User: The target is tubulin-specific chaperone A from Chlorella: MSDEDKRSLKVKAGVVKRLRKELDMYAAEVATETAKVQQLRDAGADPHDIKYQENILAESSAMLPDTRQRLEEAFRELQGLVEELGDGLAGSEELVQAEEQIAAVQPLFA

The starting binder is an antibody Fv: VH: EVQLQESGPSLVKPSQTLSLTCSVTGDSISAKAVSWIRKFPGNKLEYMGYIDYEGNSSYHPSLKSRISITRDTSKNQHYLQLSSVTTEDTATYYCANRRGTYWGEGTLVTVSA VL: DIVLTQSPATLSVTPGDSVSLSCRASQSVKKYLHWYQQKSHESPRLLIKYVSLLMSGIPSRFSGSGSGTDFTLSINSVETEDFGMYFCQQSNETLGTFGGGTKLEIK

Structure prediction before any mutation:
């Protein structure tokens, strides 16, 4: 029970940590592509080149809502597991890590 | 998860038209916009062209006179046609999403008499 | 047209070595430079976008650096699964071009 509970907590905290990194990655990608679109517009570039870059940005931008939704789901699952197991695993490394992930993500979904 | 799969003949005679299909499953955005890339013997990659979300195609200048990239959105399929092929068109042909994060398995097309 | 020149053409190493692969552009591609890996009989796999942005699922031993015309892909402590071809690609222009590749092989 305790080892299986620690394993479950570690796995779900890992999912949250991974999705946080993915969200940051897509946000950086979108920022770079937004700057490219603005650069082309400011330079008066060919409309076809601007449209091409806008389509690239649109593809990357679509990743943000999907990743954010997956992160919220993983975050809620981790919260629930910490509520269920917290008393029994107080002081464990797995619980500390899970609480750290919850604290890091909480502001995004307050 | 996006999945792409190329299909078509593996052998084409010179002067004929090479016709390939890319079937896309998973993401509706990637089903609308695809790039075609080919890899020659000797490991050279060539970006052949793409079709965008609105159905507009753009092609490598060296291929512009003999390439066509189209799609059928009801089937989530994209089509590459390359006319007047020569042995120099022998390559492995890939379709990929525009971001380059998903690629088909590739299909080897040999142009030989 | 923008030409990307990769060097060396072949790099022979032992697992555990750290390596750097070079990509030089004939004119500035700013930060619009990407890296792909292709193993034998596999499709290309995007490793890094925009010089240094590591893609999801790619091990942290991969990193990229550079700007303008001179770019580097670094692999810290090569693993056996890393052997294969590596290509750079620029997207500063529409219909981006690829470099000629570097083959990473076991010594």
């Amino acid at each position: 029970m305790s080892d299986e509970d620690k394993r479950s907590l570690k796995v779900k905290a890992g999912v949250v940590k991974r999705l946080r990194k993915e969200l940051d990655m897509y946000a950086a990608e979108v920022a770079t592509e937004t700057a490219k679109v603005q650069q082309l517009r400011d330079a008066g570039a060919d409309p076809h080149d601007i449209k091409y870059q806008e389509n690239i940005l649109a593809e990357s931008s679509a990743m943000l809502p999907d990743t954010r939704q997956r992160l919220e789901e993983a975050f809620r699952e981790l919260q629930g597991l910490v509520e269920e197991l917290g008393d029994g695993l107080a002081g464990s490394e797995e619980l500390v890590q899970a609480e750290e992930q919850i604290a890091a993500v909480q502001p995004l979904f307050a | 998860e996006v999945q792409l799969q190329e299909s078509g003949p593996s052998l084409v005679k010179p002067s004929q038209t090479l016709s390939l299909t890319c079937s896309v499953t998973g993401d509706s955005i990637s089903a609308k916009a695809v790039s075609w890339i080919r890899k020659f013997p000797g490991n050279k990659l060539e970006y052949m062209g793409y079709i965008d979300y609105e159905g507009n195609s753009s092609y490598h200048p060296s291929l512009k006179s003999r390439i066509s990239i189209t799609r059928d959105t009801s089937k989530n399929q994209h089509y590459l046609q390359l006319s007047s092929v020569t042995t120099e068109d022998t390559a492995t042909y890939y379709c990929a999403n525009r971001r380059g994060t998903y690629w088909g398995e590739g299909t080897l097309v040999t142009v030989s008499a | 047209d923008i030409v990307l020149t990769q060097s060396p053409a072949t790099l022979s190493v032992t697992p555990g070595d750290s390596v750097s692969l070079s990509c030089r552009a004939s004119q500035s591609v700013k930060k619009y430079l990407h890296w792909y890996q292709q193993k034998s009989h596999e499709s290309p796999r995007l490793l890094i976008k925009y010089v240094s942005l590591l893609m999801s699922g790619i091990p942290s031993r991969f990193s990229g650096s550079g700007s303008g015309t001179d770019f580097t892909l670094s692999i810290n402590s090569v693993e056996t699964e890393d052997f294969g071809m590596y290509f750079c690609q620029q997207s500063n222009e529409t219909l981006g071009t690829f470099g000629g590749g570097t083959k990473l092989e076991i010594k």

Where does it sit?

Reply: It lies across a helical surface of the target, where the acidic Glu29, Glu33 and Glu59 accompany Lys36 and the more hydrophobic Met25, Tyr52 and Ile56. All structures and binding outcomes here are computed predictions, with nothing measured experimentally. Residues are numbered sequentially along each chain, without an antibody numbering scheme.

User: What does heavy-chain p.Arg98His with light-chain p.Tyr32Lys + p.Leu54Trp do?

Reply: Predicted affinity falls sharply. Originally, heavy-chain Arg98 in CDR-H3 rests against target Tyr52 and Glu59, light-chain Tyr32 in CDR-L1 lies on target Lys36, and light-chain Leu54 grazes target Met25. A lysine facing Lys36 could be repelled, but the variant cannot be placed reliably, so the cause is uncertain.

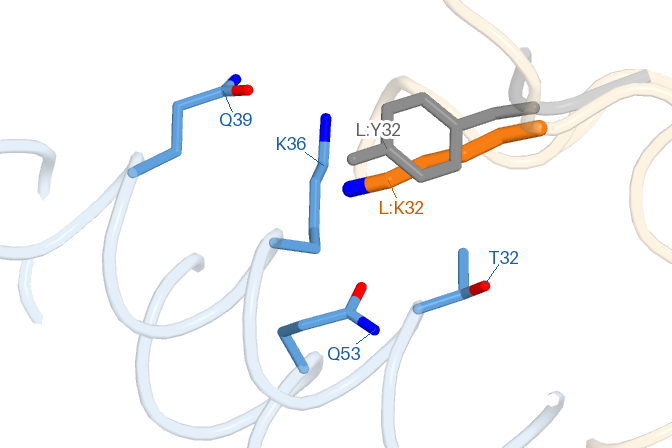
Light-chain p.Tyr32Lys is overlaid on the earlier pose, with the old side chain gray, the new one orange, and target Thr32, Lys36, Gln39 and Gln53 blue. Only one of the repeated predictions is pictured each time, with dashes for its possible hydrogen bonds; the discussion ignores those that don't recur across predictions.

User: What about heavy-chain p.Tyr53Arg, in CDR-H2?

Reply: Predicted affinity rises, and the mutation is carried forward. Arginine still touches target Glu59, though it loses tyrosine's hydrogen bond there and its contact with target Asn55. Elsewhere, heavy-chain Asp27 gains a salt bridge to target Arg70, and heavy-chain Ala33 meets Glu59. Positive charge plausibly suits this acidic neighbourhood.

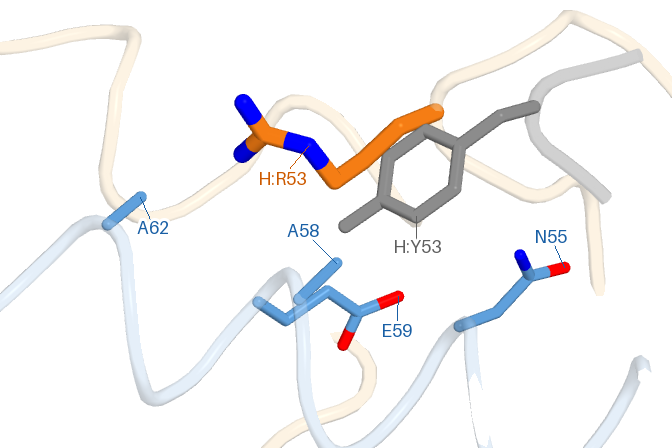
Heavy-chain p.Tyr53Arg appears with target Asn55, Ala58, Glu59 and Ala62.

User: And heavy-chain p.Arg53Tyr + p.Arg99Ser?

Reply: The predicted effect is strongly negative, leaving no dependable pose. In the best design so far, Arg99 of CDR-H3 forms a salt bridge with target Glu29, hydrogen-bonds to Ser60 and leans on Tyr26 and Glu59. Since the other mutation merely restores the starting tyrosine, the likely cause is serine's lack of reach and charge.

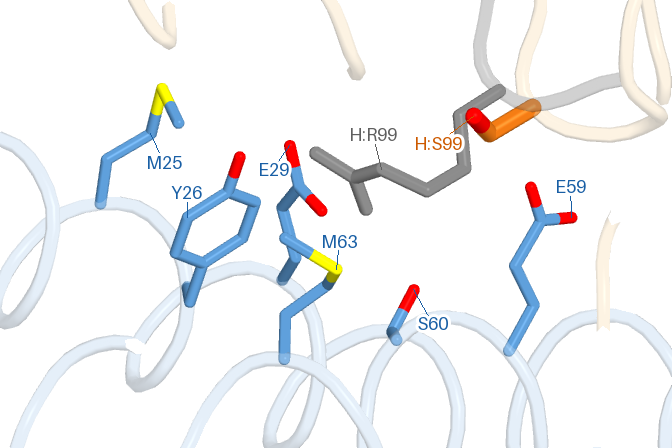
Heavy-chain p.Arg99Ser is shown with target Tyr26, Glu29, Glu59 and Ser60.

User: How does heavy-chain p.Glu54Thr with light-chain p.Asn92Asp fare?

Reply: Predicted affinity is about unchanged, and neither is kept. In CDR-L3, aspartate turns a hydrogen bond with target Lys36 into a salt bridge while preserving the backbone bond. Heavy-chain position 54 gives up only faint contact with target Lys51 and Asn55. The new charge pair brings no evident net benefit.

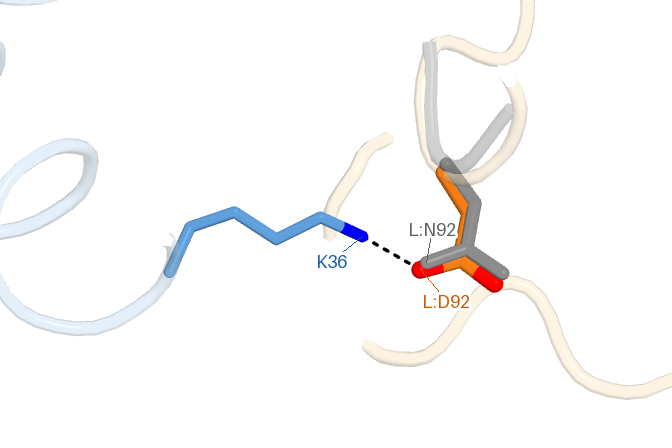
Light-chain p.Asn92Asp is drawn beside target Lys36.

User: What follows from heavy-chain p.Arg99Gly with light-chain p.Tyr32Asn + p.Leu53Ile?

Reply: Predicted affinity falls steeply, and the binder's placement becomes uncertain. Glycine cannot supply Arg99's salt bridge, while asparagine removes the ring that covers target Lys36 and hydrogen-bonds to Gln39. Isoleucine also reshapes the CDR-L2 side chain resting on target Ala28 and Glu29. Any of these could contribute.

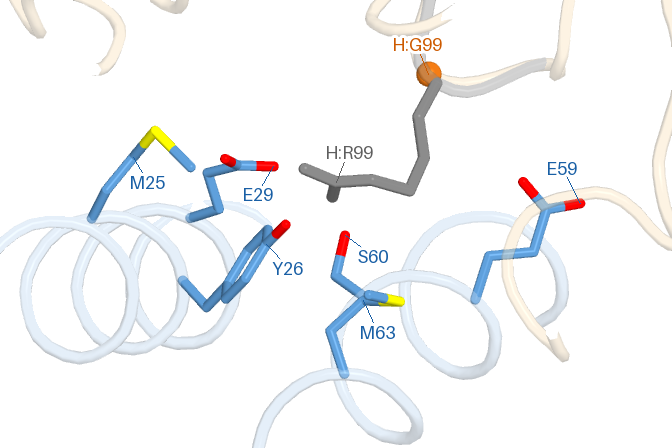
Heavy-chain p.Arg99Gly is overlaid on the earlier pose near target Tyr26, Glu29, Glu59 and Ser60.

User: What about light-chain p.Leu53Lys + p.Leu95Ile?

Reply: This trial has a large negative predicted effect and yields no trustworthy structure. Light-chain Leu53 sits against target Ala28 and Glu29, whereas Leu95 in CDR-L3 only brushes target Tyr52. Lysine might seem a match for Glu29, but the spot may prefer compact nonpolar packing. The paired change leaves that unproven.

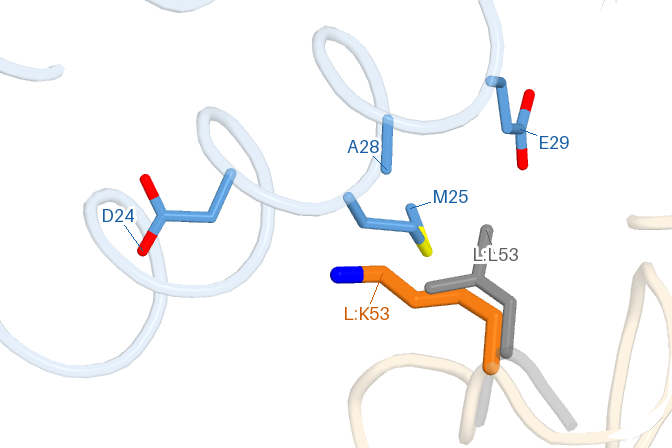
Light-chain p.Leu53Lys appears with target Asp24, Met25, Ala28 and Glu29.

User: And heavy-chain p.Ser30Thr + p.Arg99Asn with light-chain p.Leu95Ser?

Reply: Predicted affinity falls a long way, with no reliable pose. Beforehand, heavy-chain Ser30 touches target Met63 and light-chain Leu95 is marginal. Asparagine is too short and neutral to reproduce Arg99's pairing with target Glu29, a reading consistent with the serine and glycine variants.

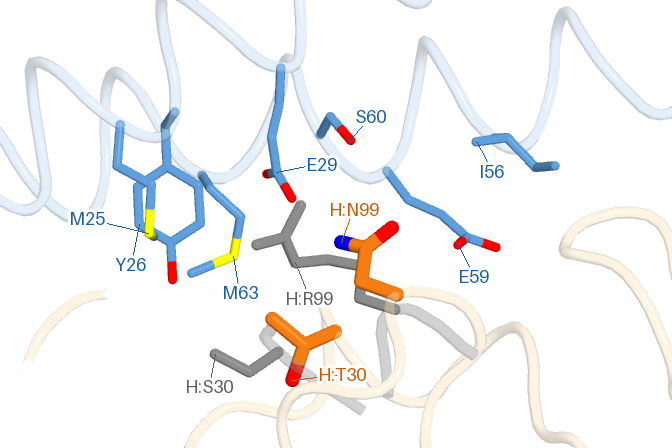
Heavy-chain p.Arg99Asn + p.Ser30Thr is shown with target Glu29, Glu59, Ser60 and Met63.

User: What happens with heavy-chain p.Tyr50Trp + p.Arg53Val and light-chain p.Leu53Phe?

Reply: The predicted effect is heavily negative. Larger rings replace heavy-chain Tyr50, against target Tyr52, and light-chain Leu53, against target Ala28 and Glu29. Valine removes the positive charge beside target Glu59. Crowding and lost attraction are both plausible, but there is no credible pose to distinguish them.

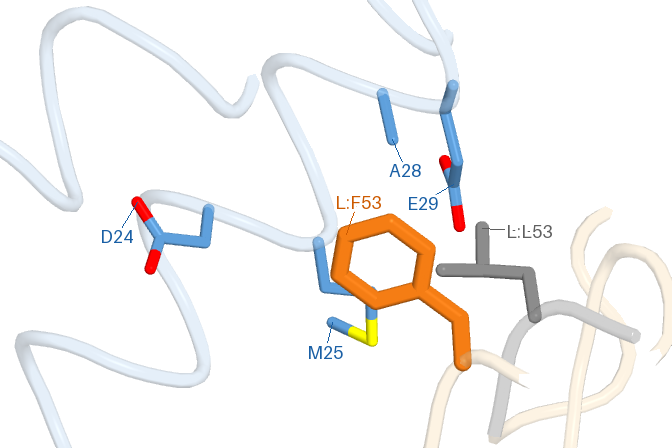
Light-chain p.Leu53Phe is drawn with target Asp24, Met25, Ala28 and Glu29.

User: How about light-chain p.Tyr32Leu + p.Asn92Tyr + p.Thr94Gly?

Reply: Predicted affinity falls greatly, and the new contacts cannot be established. Light-chain Tyr32 and Asn92 normally hold target Lys36 through packing and hydrogen bonds, while light-chain Thr94 rests on target Tyr52. Changing them together probably disturbs the hold on both target residues.

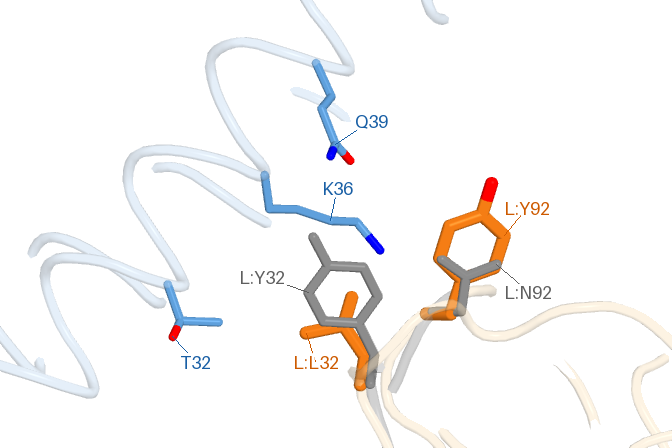
Light-chain p.Tyr32Leu + p.Asn92Tyr is overlaid on the earlier pose beside target Thr32, Lys36 and Gln39.

User: What does light-chain p.Ser91Asp do in CDR-L3?

Reply: Predicted affinity falls. Serine hardly reaches target Lys36, whereas aspartate makes a backbone hydrogen bond to it and touches target Tyr52. However, heavy-chain Asp27 loses its salt bridge to target Arg70, and heavy-chain Ala33 leaves target Glu59. The local gains may be outweighed by shifts elsewhere.

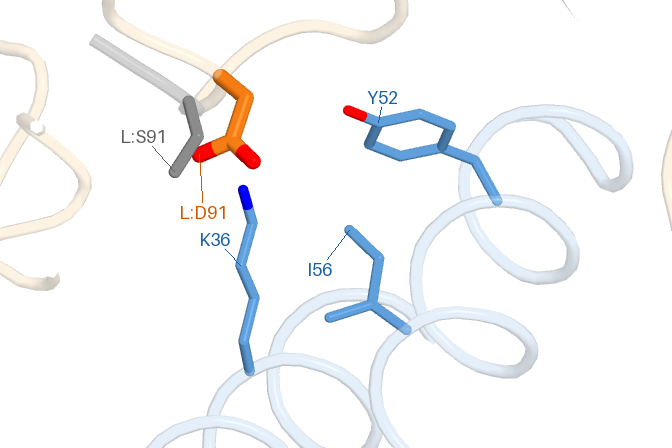
Light-chain p.Ser91Asp appears with target Lys36, Tyr52 and Ile56.

User: And heavy-chain p.Asn56Glu with light-chain p.Asn92Ile + p.Thr94Ile?

Reply: The predicted effect is severely negative, without a settled pose. Heavy-chain Asn56 only skims target Lys51. In the light chain, isoleucine cannot make Asn92's side-chain hydrogen bond to target Lys36, and it adds bulk where Thr94 meets target Tyr52. This stretch of CDR-L3 may need small polar residues.

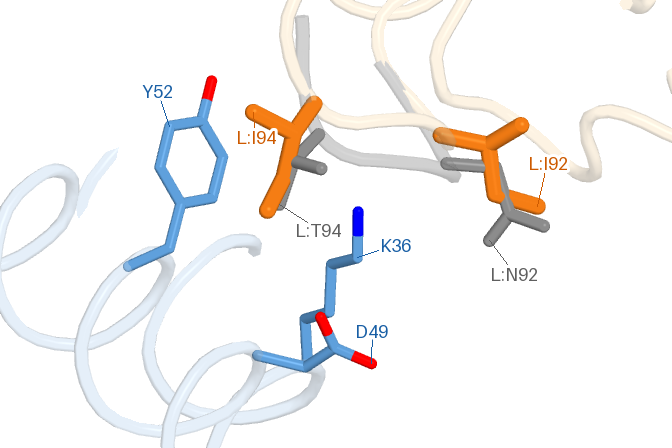
Light-chain p.Thr94Ile + p.Asn92Ile is shown with target Lys36, Asp49 and Tyr52.

User: What about light-chain p.Leu95Arg?

Reply: Predicted affinity stays roughly level, so leucine remains. Its glancing contact with target Tyr52 disappears, and arginine finds no lasting partner. Tolerance of such a different side chain suggests that this position contributes little to the interface.

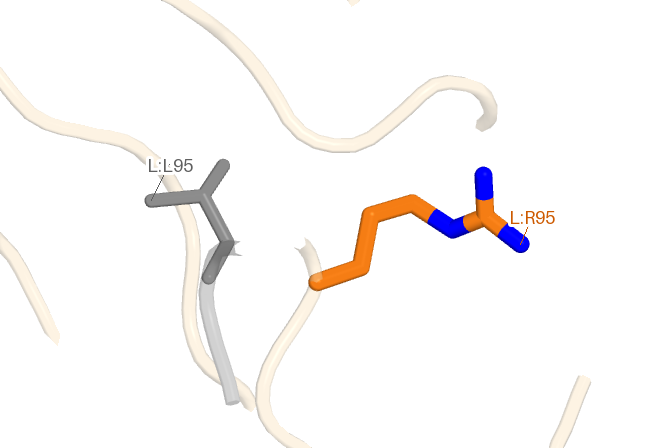
Light-chain p.Leu95Arg is shown with no target residue near enough to draw.

User: What comes of heavy-chain p.Ala33Val + p.Asp52Tyr with light-chain p.Leu53Val?

Reply: The predicted effect is negative. Heavy-chain position 33 loses contact with target Glu59. The new tyrosine trades aspartate's contact with target Asn55 for packing on target Tyr52 and a hydrogen bond to the His48 backbone. Light-chain Val53 touches target Met25 instead of Ala28 and Glu29. These replacements apparently fail to repay what is lost.

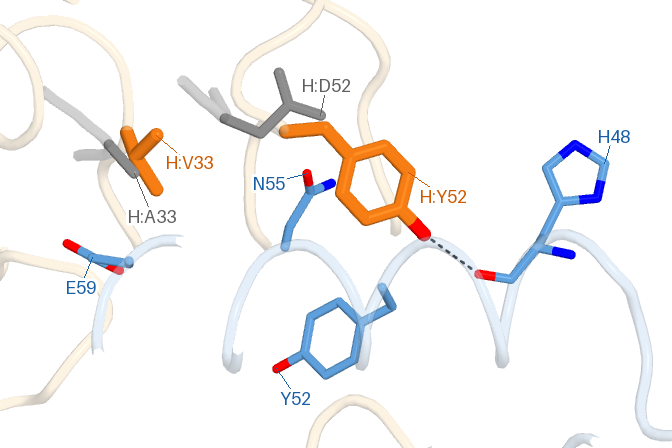
Heavy-chain p.Asp52Tyr + p.Ala33Val appears with target His48, Tyr52, Asn55 and Glu59.

User: And light-chain p.Tyr32Gly alone?

Reply: Predicted affinity falls drastically, and no convincing pose emerges. Glycine removes the ring lying against target Lys36 and the hydrogen bond to Gln39, and may also loosen the loop. This trial isolates Tyr32 as important, which could partly explain the earlier combinations that replace it.

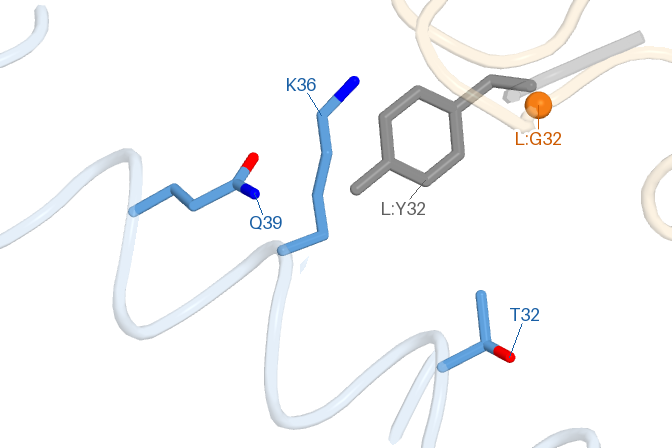
Light-chain p.Tyr32Gly is overlaid on the earlier pose with target Thr32, Lys36 and Gln39.

User: How does heavy-chain p.Arg98Leu with light-chain p.Ser91Asp fare?

Reply: Predicted affinity rises greatly, and both mutations join the best design so far. Heavy-chain Arg98 touches target Ile56 and forms a salt bridge with Glu59. Leucine instead nestles against target Tyr52, Asn55 and Ile56, holding Glu59 through a backbone hydrogen bond. Light-chain Asp91 makes its backbone bond to target Lys36, and heavy-chain Arg53 moves from target Glu59 to Asn55 and Ala58.

Since p.Ser91Asp alone lowers predicted affinity, leucine makes the difference, probably by matching the nonpolar patch at target Tyr52 and Ile56. Whether it needs the aspartate is untested.

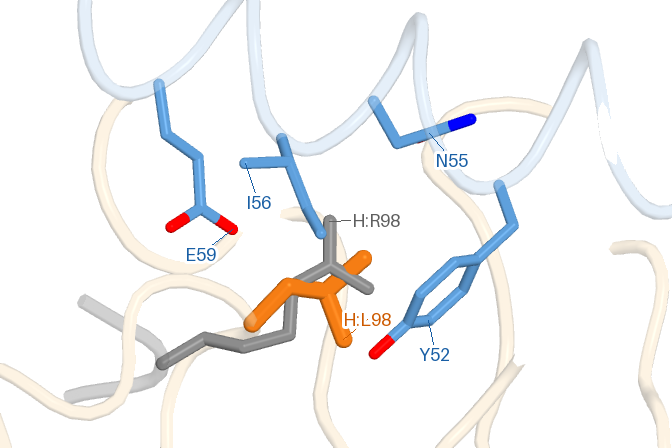
Heavy-chain p.Arg98Leu is drawn with target Tyr52, Asn55, Ile56 and Glu59.

User: What about the neighbouring heavy-chain p.Asn97Asp?

Reply: The predicted effect is about neutral, and asparagine stays. It hydrogen-bonds to target Glu59, while aspartate makes no stable contact, perhaps because like charges keep apart. Heavy-chain Arg53 also lets go of target Asn55 and Ala58. The contacts do not explain why these losses cost so little.

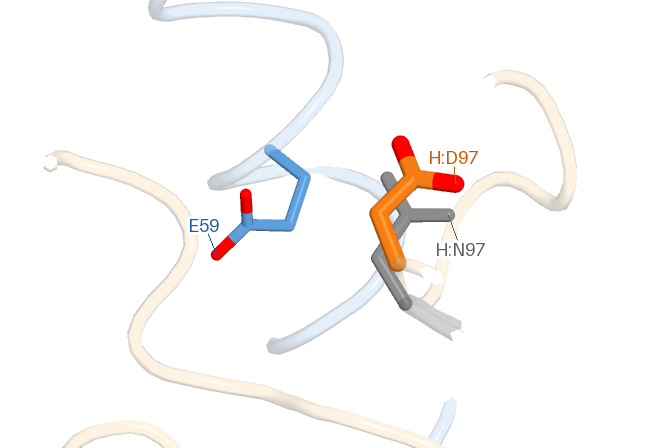
Heavy-chain p.Asn97Asp appears beside target Glu59.

User: And heavy-chain p.Asp52Ser with light-chain p.Glu93Lys + p.Gly96Ser?

Reply: The predicted effect is positive, and all three are kept. Heavy-chain Ser52 settles against target Lys51, which aspartate only grazes. Light-chain position 93 goes from no stable contact to brushing target Asp49, while position 96 remains without a partner. Light-chain Asp91 gains packing and a hydrogen bond with target Tyr52. Less negative charge may suit this acidic target, but no single mutation can be credited.

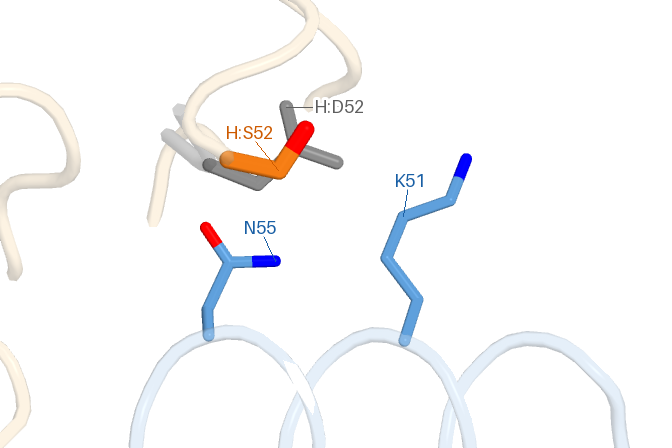
Heavy-chain p.Asp52Ser is shown with target Lys51 and Asn55.

User: What does heavy-chain p.Asn56Ile + p.Thr101Glu do?

Reply: Predicted affinity hardly moves, so neither is adopted. Isoleucine loses asparagine's faint contact with target Lys51. Glutamate in CDR-H3 hydrogen-bonds to target Tyr26, where threonine has no lasting contact. The cost of bringing another acid to this surface may offset that bond.

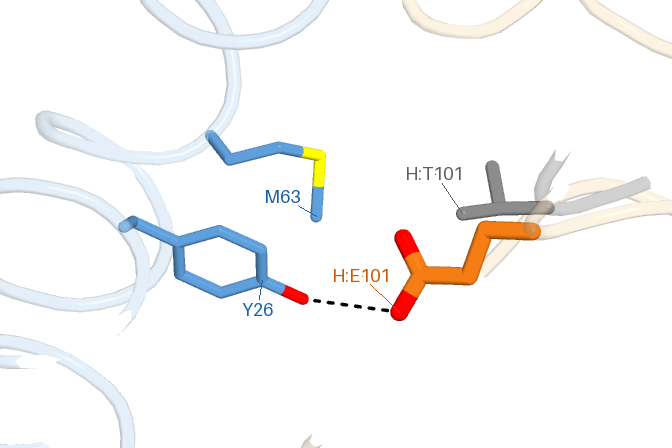
Heavy-chain p.Thr101Glu is drawn with target Tyr26 and Met63.

User: Which design is best overall?

Reply: It carries heavy-chain p.Asp52Ser + p.Tyr53Arg + p.Arg98Leu and light-chain p.Ser91Asp + p.Glu93Lys + p.Gly96Ser. Its predicted affinity is far above that of the start, and its interface is modelled with confidence.

Its sequence is: VH: EVQLQESGPSLVKPSQTLSLTCSVTGDSISAKAVSWIRKFPGNKLEYMGYISREGNSSYHPSLKSRISITRDTSKNQHYLQLSSVTTEDTATYYCANLRGTYWGEGTLVTVSA VL: DIVLTQSPATLSVTPGDSVSLSCRASQSVKKYLHWYQQKSHESPRLLIKYVSLLMSGIPSRFSGSGSGTDFTLSINSVETEDFGMYFCQQDNKTLSTFGGGTKLEIK

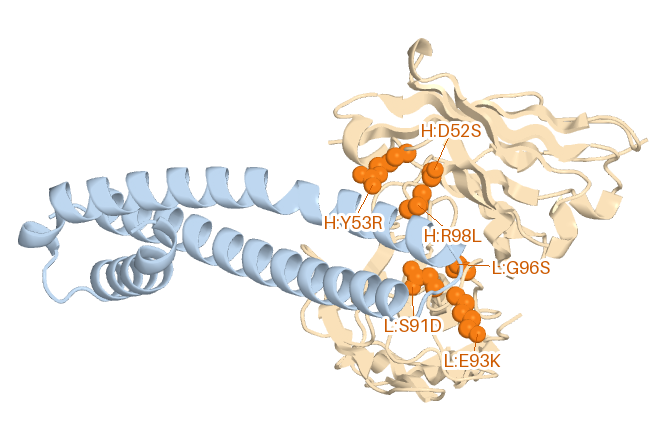
The whole final complex shows the target in pale blue and the binder in pale orange, with side chains that differ from the start as orange spheres.

User: What does this target want from a binder?

Reply: In the heavy chain, the predictions favor nonpolar leucine at 98 against target Tyr52 and Ile56, next to a long, positive arginine at 99 reaching target Glu29. They also prefer arginine to tyrosine at heavy-chain 53.

In the light chain, they favor tyrosine at 32 over target Lys36 and, less certainly, leucine at 53 and small polar residues at 92 and 94. Asp91 appears in improved designs only alongside heavy-chain Leu98. Light-chain Lys49 and Tyr50 engage target Glu33, though neither is varied.

The predictions argue against shortening heavy-chain Arg99 or removing the ring of light-chain Tyr32. Combinations that enlarge heavy-chain Tyr50 or put bulky hydrophobic residues at light-chain 92 and 94 also fare poorly. An extra hydrogen bond or salt bridge does not reliably raise predicted affinity here, and nonpolar packing beside target Tyr52 can be worth giving up a charge pair.